# Side-chain substitutions in a minibinder against a DinB-like protein

The target is a DinB-like domain-containing protein from a candidate division Zixibacteria bacterium, or possibly one domain of it: MEAFMECKEFLKEMLESNHDTVKRLIDDIGEEESMRHDYEFCNHIRWQTGHLIDSARIMLKLLGKEEDIPEEWSKIFGYKSKIYDNASLYPSMSILKEKLYFFYNQMITAIDKIESEDLHKIVELGDDWKVTPLEGINFLCRHEFYHCGQITVMRRAIGREKPFG

The starting design is a 76-residue minibinder: NDDSEKFKILFILYQLMQIIFFFLSNFDDVEAAKELFELFEEFLENVNFGEIDDPEELEREMEKLFDKIEDIIYKR

The site is largely helical. The binder's first helix runs from the target's Phe10 and Glu135 past Phe145 to Phe164, a short turn meets the target's Arg156 and Lys162, and the second helix returns across the target's Phe41 and Tyr146. All structures and binding effects described here come from computational prediction, not measurement. Each design makes substitutions in the best binder so far, called the working design, and is compared with it.

## The first helix and the turn

The first design changes leucine 10 to lysine, leucine 13 to isoleucine and phenylalanine 27 to tryptophan. The original residues touch, respectively, the target's Leu134 and Asn138, its Arg142, and its Val153 and Arg156. This sequence is predicted to bind more loosely. Lys10 pairs with the target's Glu135, which binder Lys6 loses, and lies near the like-charged Arg142. Ile13 only grazes Arg142, and Trp27 loses Val153. Repulsion and lost packing are plausible costs, but cannot be separated.

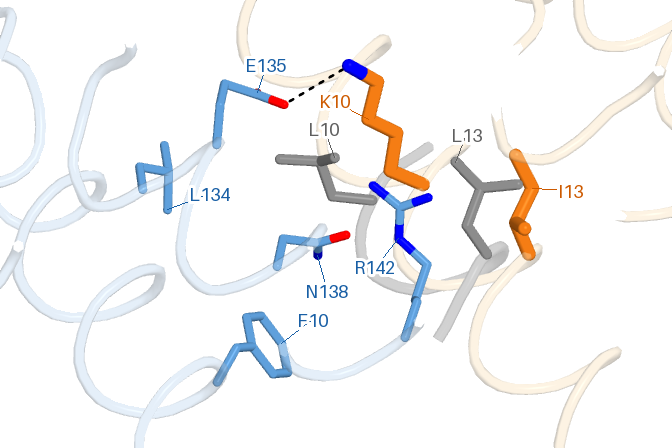
Leucine 10 to lysine and leucine 13 to isoleucine near target Leu134, Glu135, Asn138 and Arg142, with old side chains gray, new ones orange and target residues blue. Only one of the repeated predictions is pictured each time, with dashes for its possible hydrogen bonds; the discussion ignores those that don't recur across predictions.

The next substitution is phenylalanine 11 to lysine, replacing a ring that rests on the target's Phe10. The result is a tighter predicted binder and becomes the working design. Lys11 still lies against Phe10, and binder Leu24 gains contact with the target's Val153. Lysine may suit a partly exposed position, packing with its hydrocarbon stem while its charge reaches water.

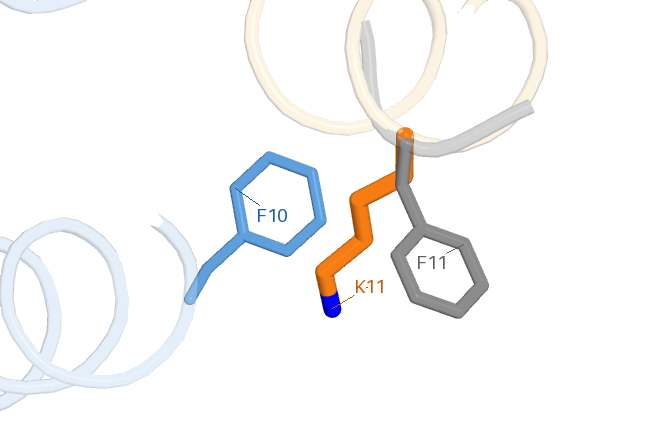
Phenylalanine 11 to lysine beside target Phe10.

## The surface around the target's Gly149

Binder Phe37 contacts the target's Phe41, Gly149, Gln150 and Val153. When phenylalanine 37 to leucine is modeled, the complex is stabilized, and the substitution is carried forward. Leu37 keeps these partners except Val153, so a smaller aliphatic side chain probably fits the space more comfortably.

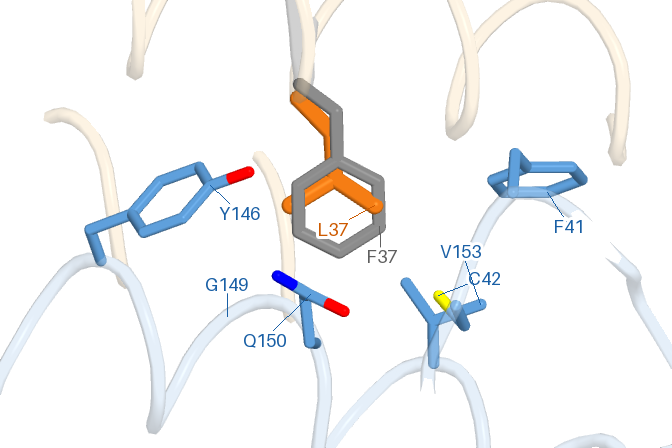
Phenylalanine 37 to leucine among target Phe41, Gly149, Gln150 and Val153.

Asparagine 26 to glutamate alters a residue that only brushes the target's Arg156, Lys162, Phe164 and Gly165. The sequence is predicted to bind about as tightly and is not adopted. Glu26 makes a backbone hydrogen bond to Lys162 but no salt bridge, suggesting that its charge goes unused.

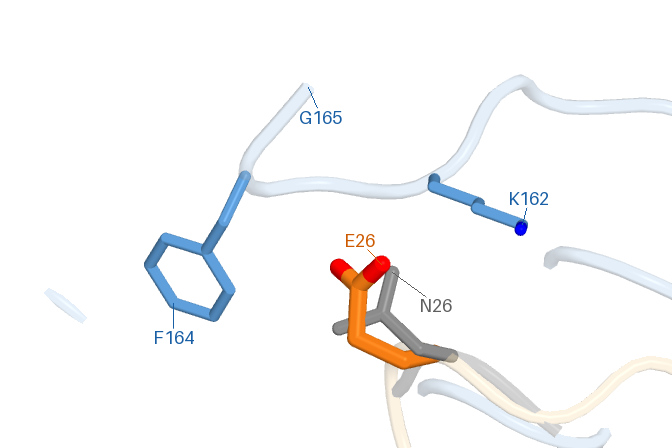
Asparagine 26 to glutamate near target Lys162, Phe164 and Gly165.

Leucine 37 to tyrosine replaces the side chain lying on the target's Phe41, Gly149 and Gln150. This gives a looser predicted binder than the working design. Tyr37 trades Gly149 for Tyr146, while binder Phe40 and Leu44 lose the target's Phe145 and Arg142, respectively. The larger ring may disturb the seating of the second helix.

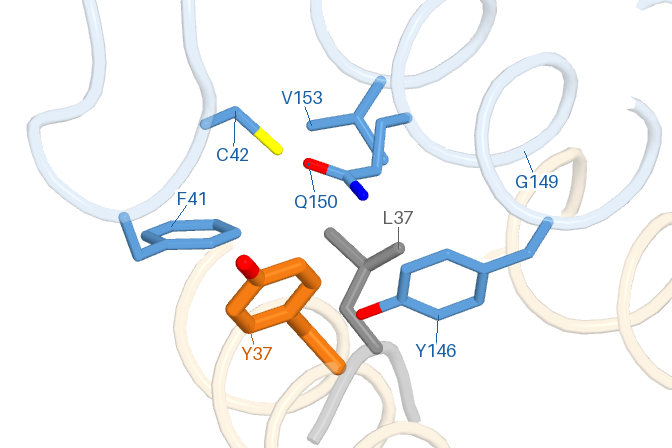
Leucine 37 to tyrosine among target Phe41, Tyr146, Gly149 and Gln150.

Binder Met17 leans on the target's Arg142. When methionine 17 to glutamine is modeled, the complex is essentially unaffected, and methionine stays. Gln17 keeps the contact, which seems to accept a polar side chain of similar length.

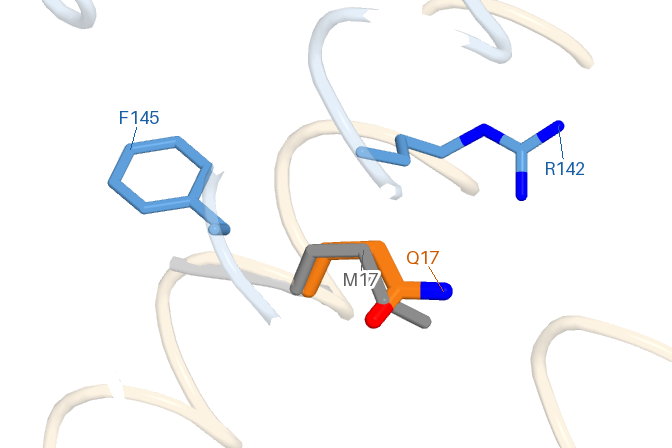
Methionine 17 to glutamine near target Arg142 and Phe145.

The following design combines leucine 13 to tryptophan, tyrosine 14 to glutamate and leucine 37 to phenylalanine. Leu13 touches the target's Arg142, and Leu37 its Phe41, Gly149 and Gln150. Tyr14 packs against the target's Met14, Asn18, Cys141 and Phe145, hydrogen bonding to Asn18 and the Met14 backbone. The sequence is expected to bind more loosely. Trp13 keeps Arg142 and Phe37 exchanges Gly149 for Cys42, but Glu14 finds no stable partner. Losing the tyrosine is a likely cost, although the design also reverses the favorable substitution at 37.

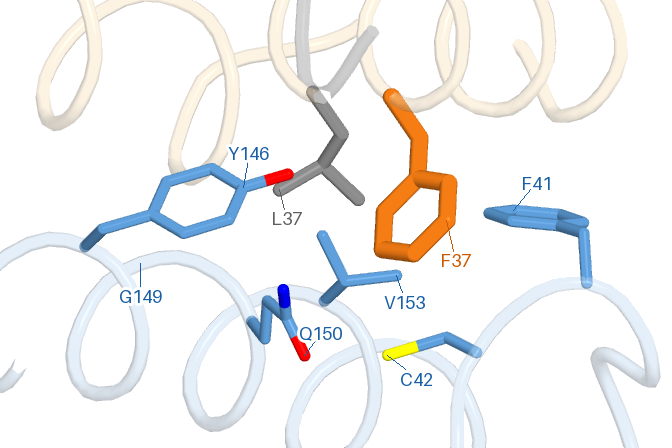
Leucine 37 to phenylalanine near target Phe41, Cys42, Gly149 and Gln150.

Leucine 13 to methionine and leucine 37 to tyrosine, at the same two contact sites, are next evaluated with phenylalanine 40 to tyrosine, whose original ring packs on the target's Phe145 and Tyr146. The result is a much looser predicted binder. Met13 retains Arg142, Tyr37 loses Phe41, and Tyr40 hydrogen bonds to the backbone of Phe145 and Tyr146. Binder Leu44, however, loses the target's Phe139, Arg142 and His143. The neighboring tyrosines may displace this helix by more than their hydrogen bonds can repay.

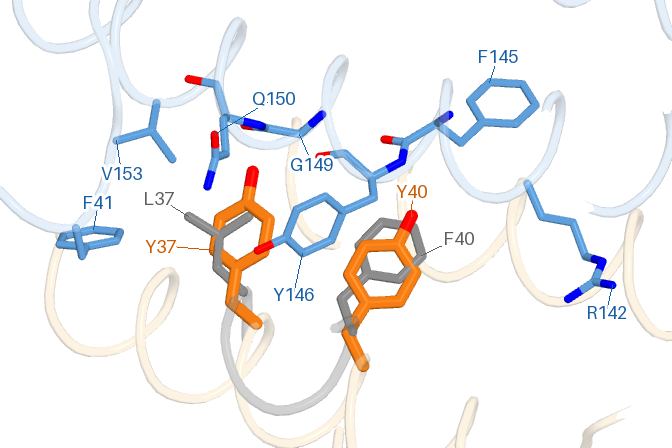
Leucine 37 to tyrosine and phenylalanine 40 to tyrosine near target Phe41, Phe145, Tyr146 and Gln150.

## The patches around the target's Thr152 and Phe41

Binder Ser25 sits against the target's Pro163 and Phe164. Modeling serine 25 to isoleucine leaves the complex about as stable, so serine is retained. Ile25 adds the target's Thr152, but binder Phe21 loses Thr152 and Phe164. The added bulk appears merely to redistribute packing.

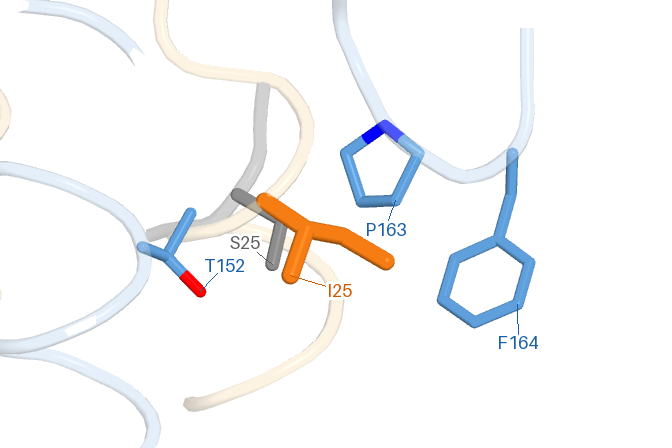
Serine 25 to isoleucine beside target Thr152, Pro163 and Phe164.

Lysine 34 to phenylalanine replaces a flexible side chain resting on the target's Phe41. This sequence is predicted to bind more loosely. Phe34 instead reaches the target's Tyr39, Cys42 and Val153, while binder Phe27 loses its packing on Val153 and Arg156, and binder Val30 loses Tyr39. The ring seems to gain contacts at its neighbors' expense.

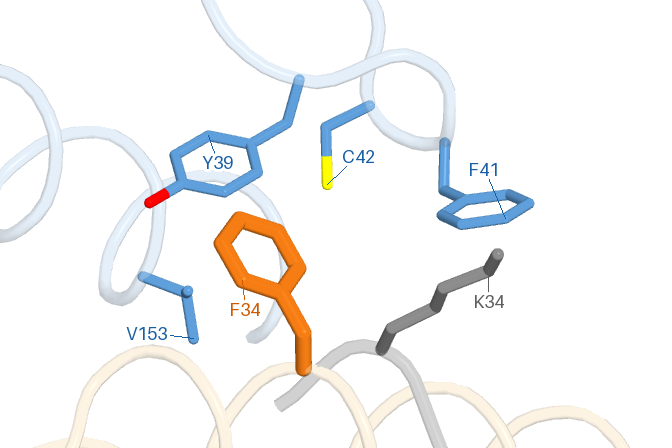
Lysine 34 to phenylalanine among target Tyr39, Phe41, Cys42 and Val153.

Another design joins leucine 13 to phenylalanine, valine 30 to asparagine and phenylalanine 49 to arginine. Leu13 touches the target's Arg142, Val30 covers its Tyr39 and Phe41, and Phe49 has no persistent partner. The resulting binder is predicted to be far looser than the working design. Phe13 keeps Arg142, Asn30 keeps only Tyr39, and Arg49 remains unengaged. A polar amide may suit the aromatic patch poorly, but these modest contact changes do not explain so large a decline.

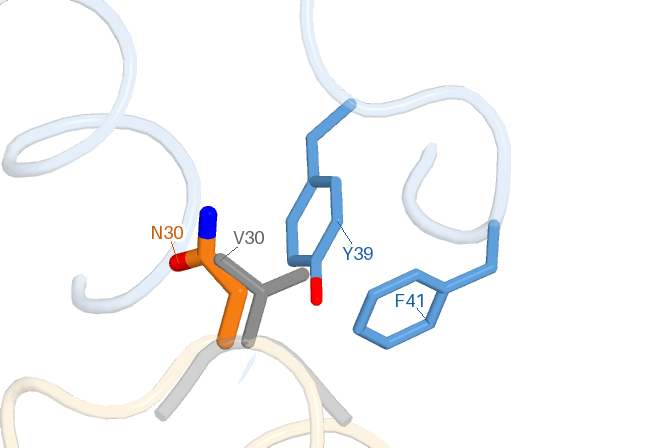
Valine 30 to asparagine beside target Tyr39 and Phe41.

Leucine 10 to arginine, leucine 13 to valine and phenylalanine 21 to isoleucine are then introduced together. The leucines touch the target's Leu134, Asn138 and Arg142, while Phe21 fills a pocket lined by its Thr21, Leu25, Phe145, Cys148, Gly149, Thr152 and Phe164. The modeled complex is severely destabilized. No reliable binding arrangement emerges, so new contacts cannot be assigned. Isoleucine may underfill the pocket and Arg10 may repel Arg142, though neither is tested alone.

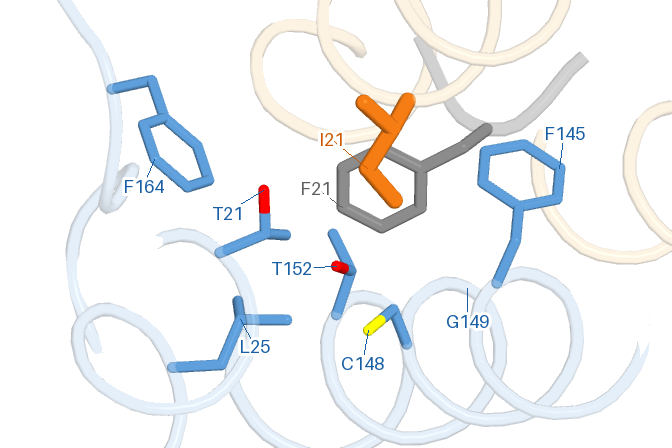
Phenylalanine 21 to isoleucine near target Thr21, Leu25, Phe145, Cys148 and Phe164.

## The side chains flanking the turn

Leucine 24 to glutamine changes the residue lying over the target's Gly149. The sequence is expected to bind more loosely. Gln24 leaves Gly149 to hydrogen bond with the target's Thr152, and binder Ser25 and Phe27 lose packing on the target's Pro163, Val153 and Arg156. The flat surface left by glycine probably prefers a nonpolar cover.

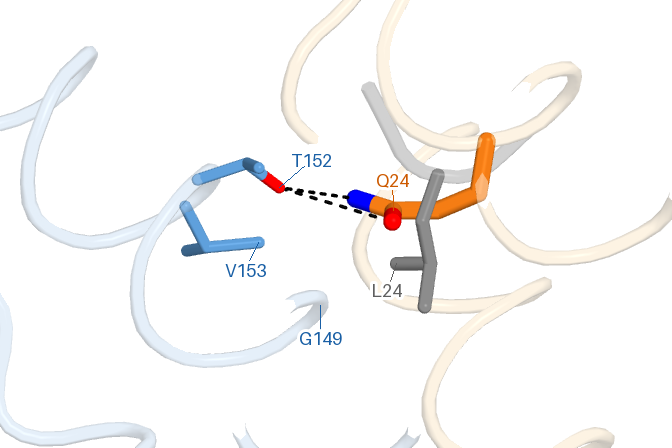
Leucine 24 to glutamine near target Gly149, Thr152 and Val153.

Serine 4 to lysine, leucine 24 to valine and lysine 34 to arginine are evaluated as a group. Ser4 has no lasting target contact, Leu24 touches the target's Gly149, and Lys34 its Phe41. The result is a tighter predicted binder and becomes the working design. Lys4 remains free, while Val24 and Arg34 keep their predecessors' partners. The contacts therefore do not explain the gain, and no single substitution can be credited.

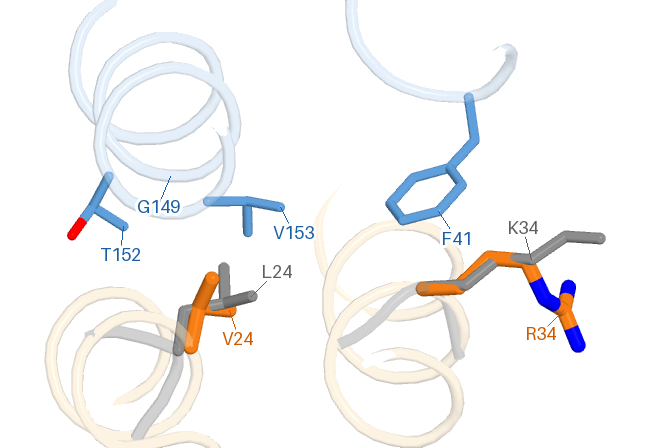
Leucine 24 to valine and lysine 34 to arginine near target Phe41, Gly149 and Val153.

Binder Arg34 now rests on the target's Phe41. When arginine 34 to phenylalanine is modeled, the complex is destabilized. Phe34 touches the target's Tyr39 and Phe41, but binder Val30 loses Phe41, and binder Ser25 loses a backbone hydrogen bond to the target's Arg156. Again, a rigid ring here appears to disturb its neighbors.

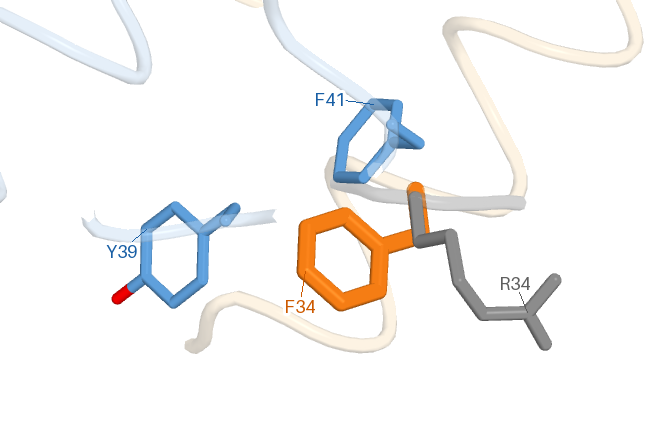
Arginine 34 to phenylalanine beside target Tyr39 and Phe41.

Phenylalanine 27 to alanine removes a ring that packs on the target's Val153 and Arg156, from a residue that also makes a backbone hydrogen bond to Arg156. The sequence is predicted to bind about as tightly, and the working design stands. Ala27 only skims the target's Arg156 and Lys162, and binder Ser25 loses its bond to Arg156, so these contacts apparently contribute little overall.

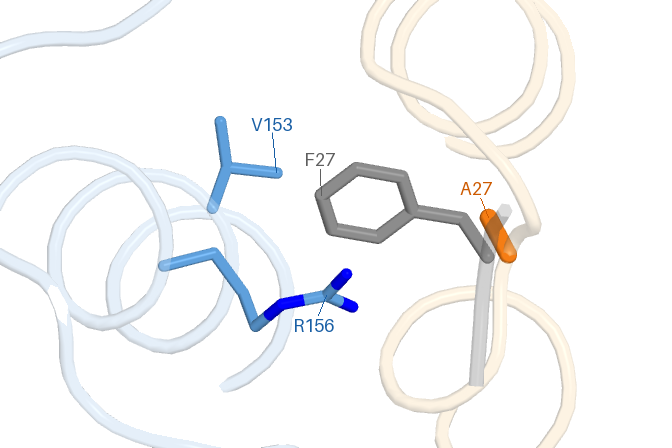
Phenylalanine 27 to alanine near target Val153 and Arg156.

## The interface as a whole

The best design carries serine 4 to lysine, phenylalanine 11 to lysine, leucine 24 to valine, lysine 34 to arginine and phenylalanine 37 to leucine. It is predicted to bind far more tightly than the starting design, with a confidently modeled interface: NDDKEKFKILKILYQLMQIIFFFVSNFDDVEAARELLELFEEFLENVNFGEIDDPEELEREMEKLFDKIEDIIYKR

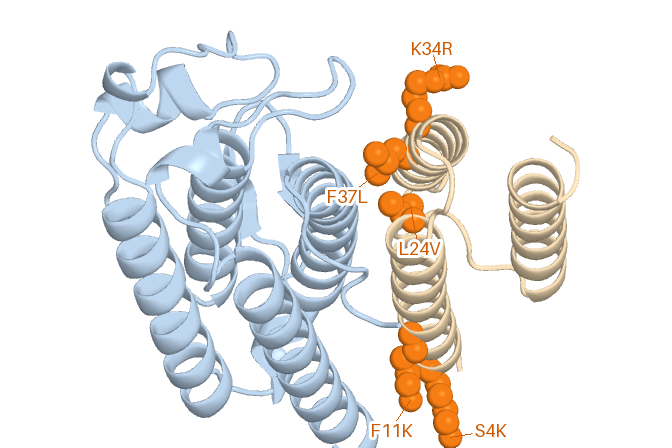
The final complex, with the target pale blue, the binder pale orange and side chains that differ from the start as orange spheres.

The predictions favor a first helix anchored by binder Tyr14, which combines packing with hydrogen bonds, and Phe21, which fills the pocket by the target's Phe145. They also favor keeping the binder's hydrophobic Leu10, Leu13, Val30 and Phe40. For all these positions, the evidence comes from contacts and combined substitutions only.

Single substitutions give firmer guidance. The predictions prefer lysine to phenylalanine at binder position 11, a nonpolar side chain at 24, leucine at 37, and a long, flexible, basic residue at 34, while 17, 25, 26 and 27 tolerate the replacements tried alone. They disfavor aromatic rings at 34 and 37, glutamine over the target's Gly149 and, more tentatively, positive charge at binder position 10 near the target's Arg142.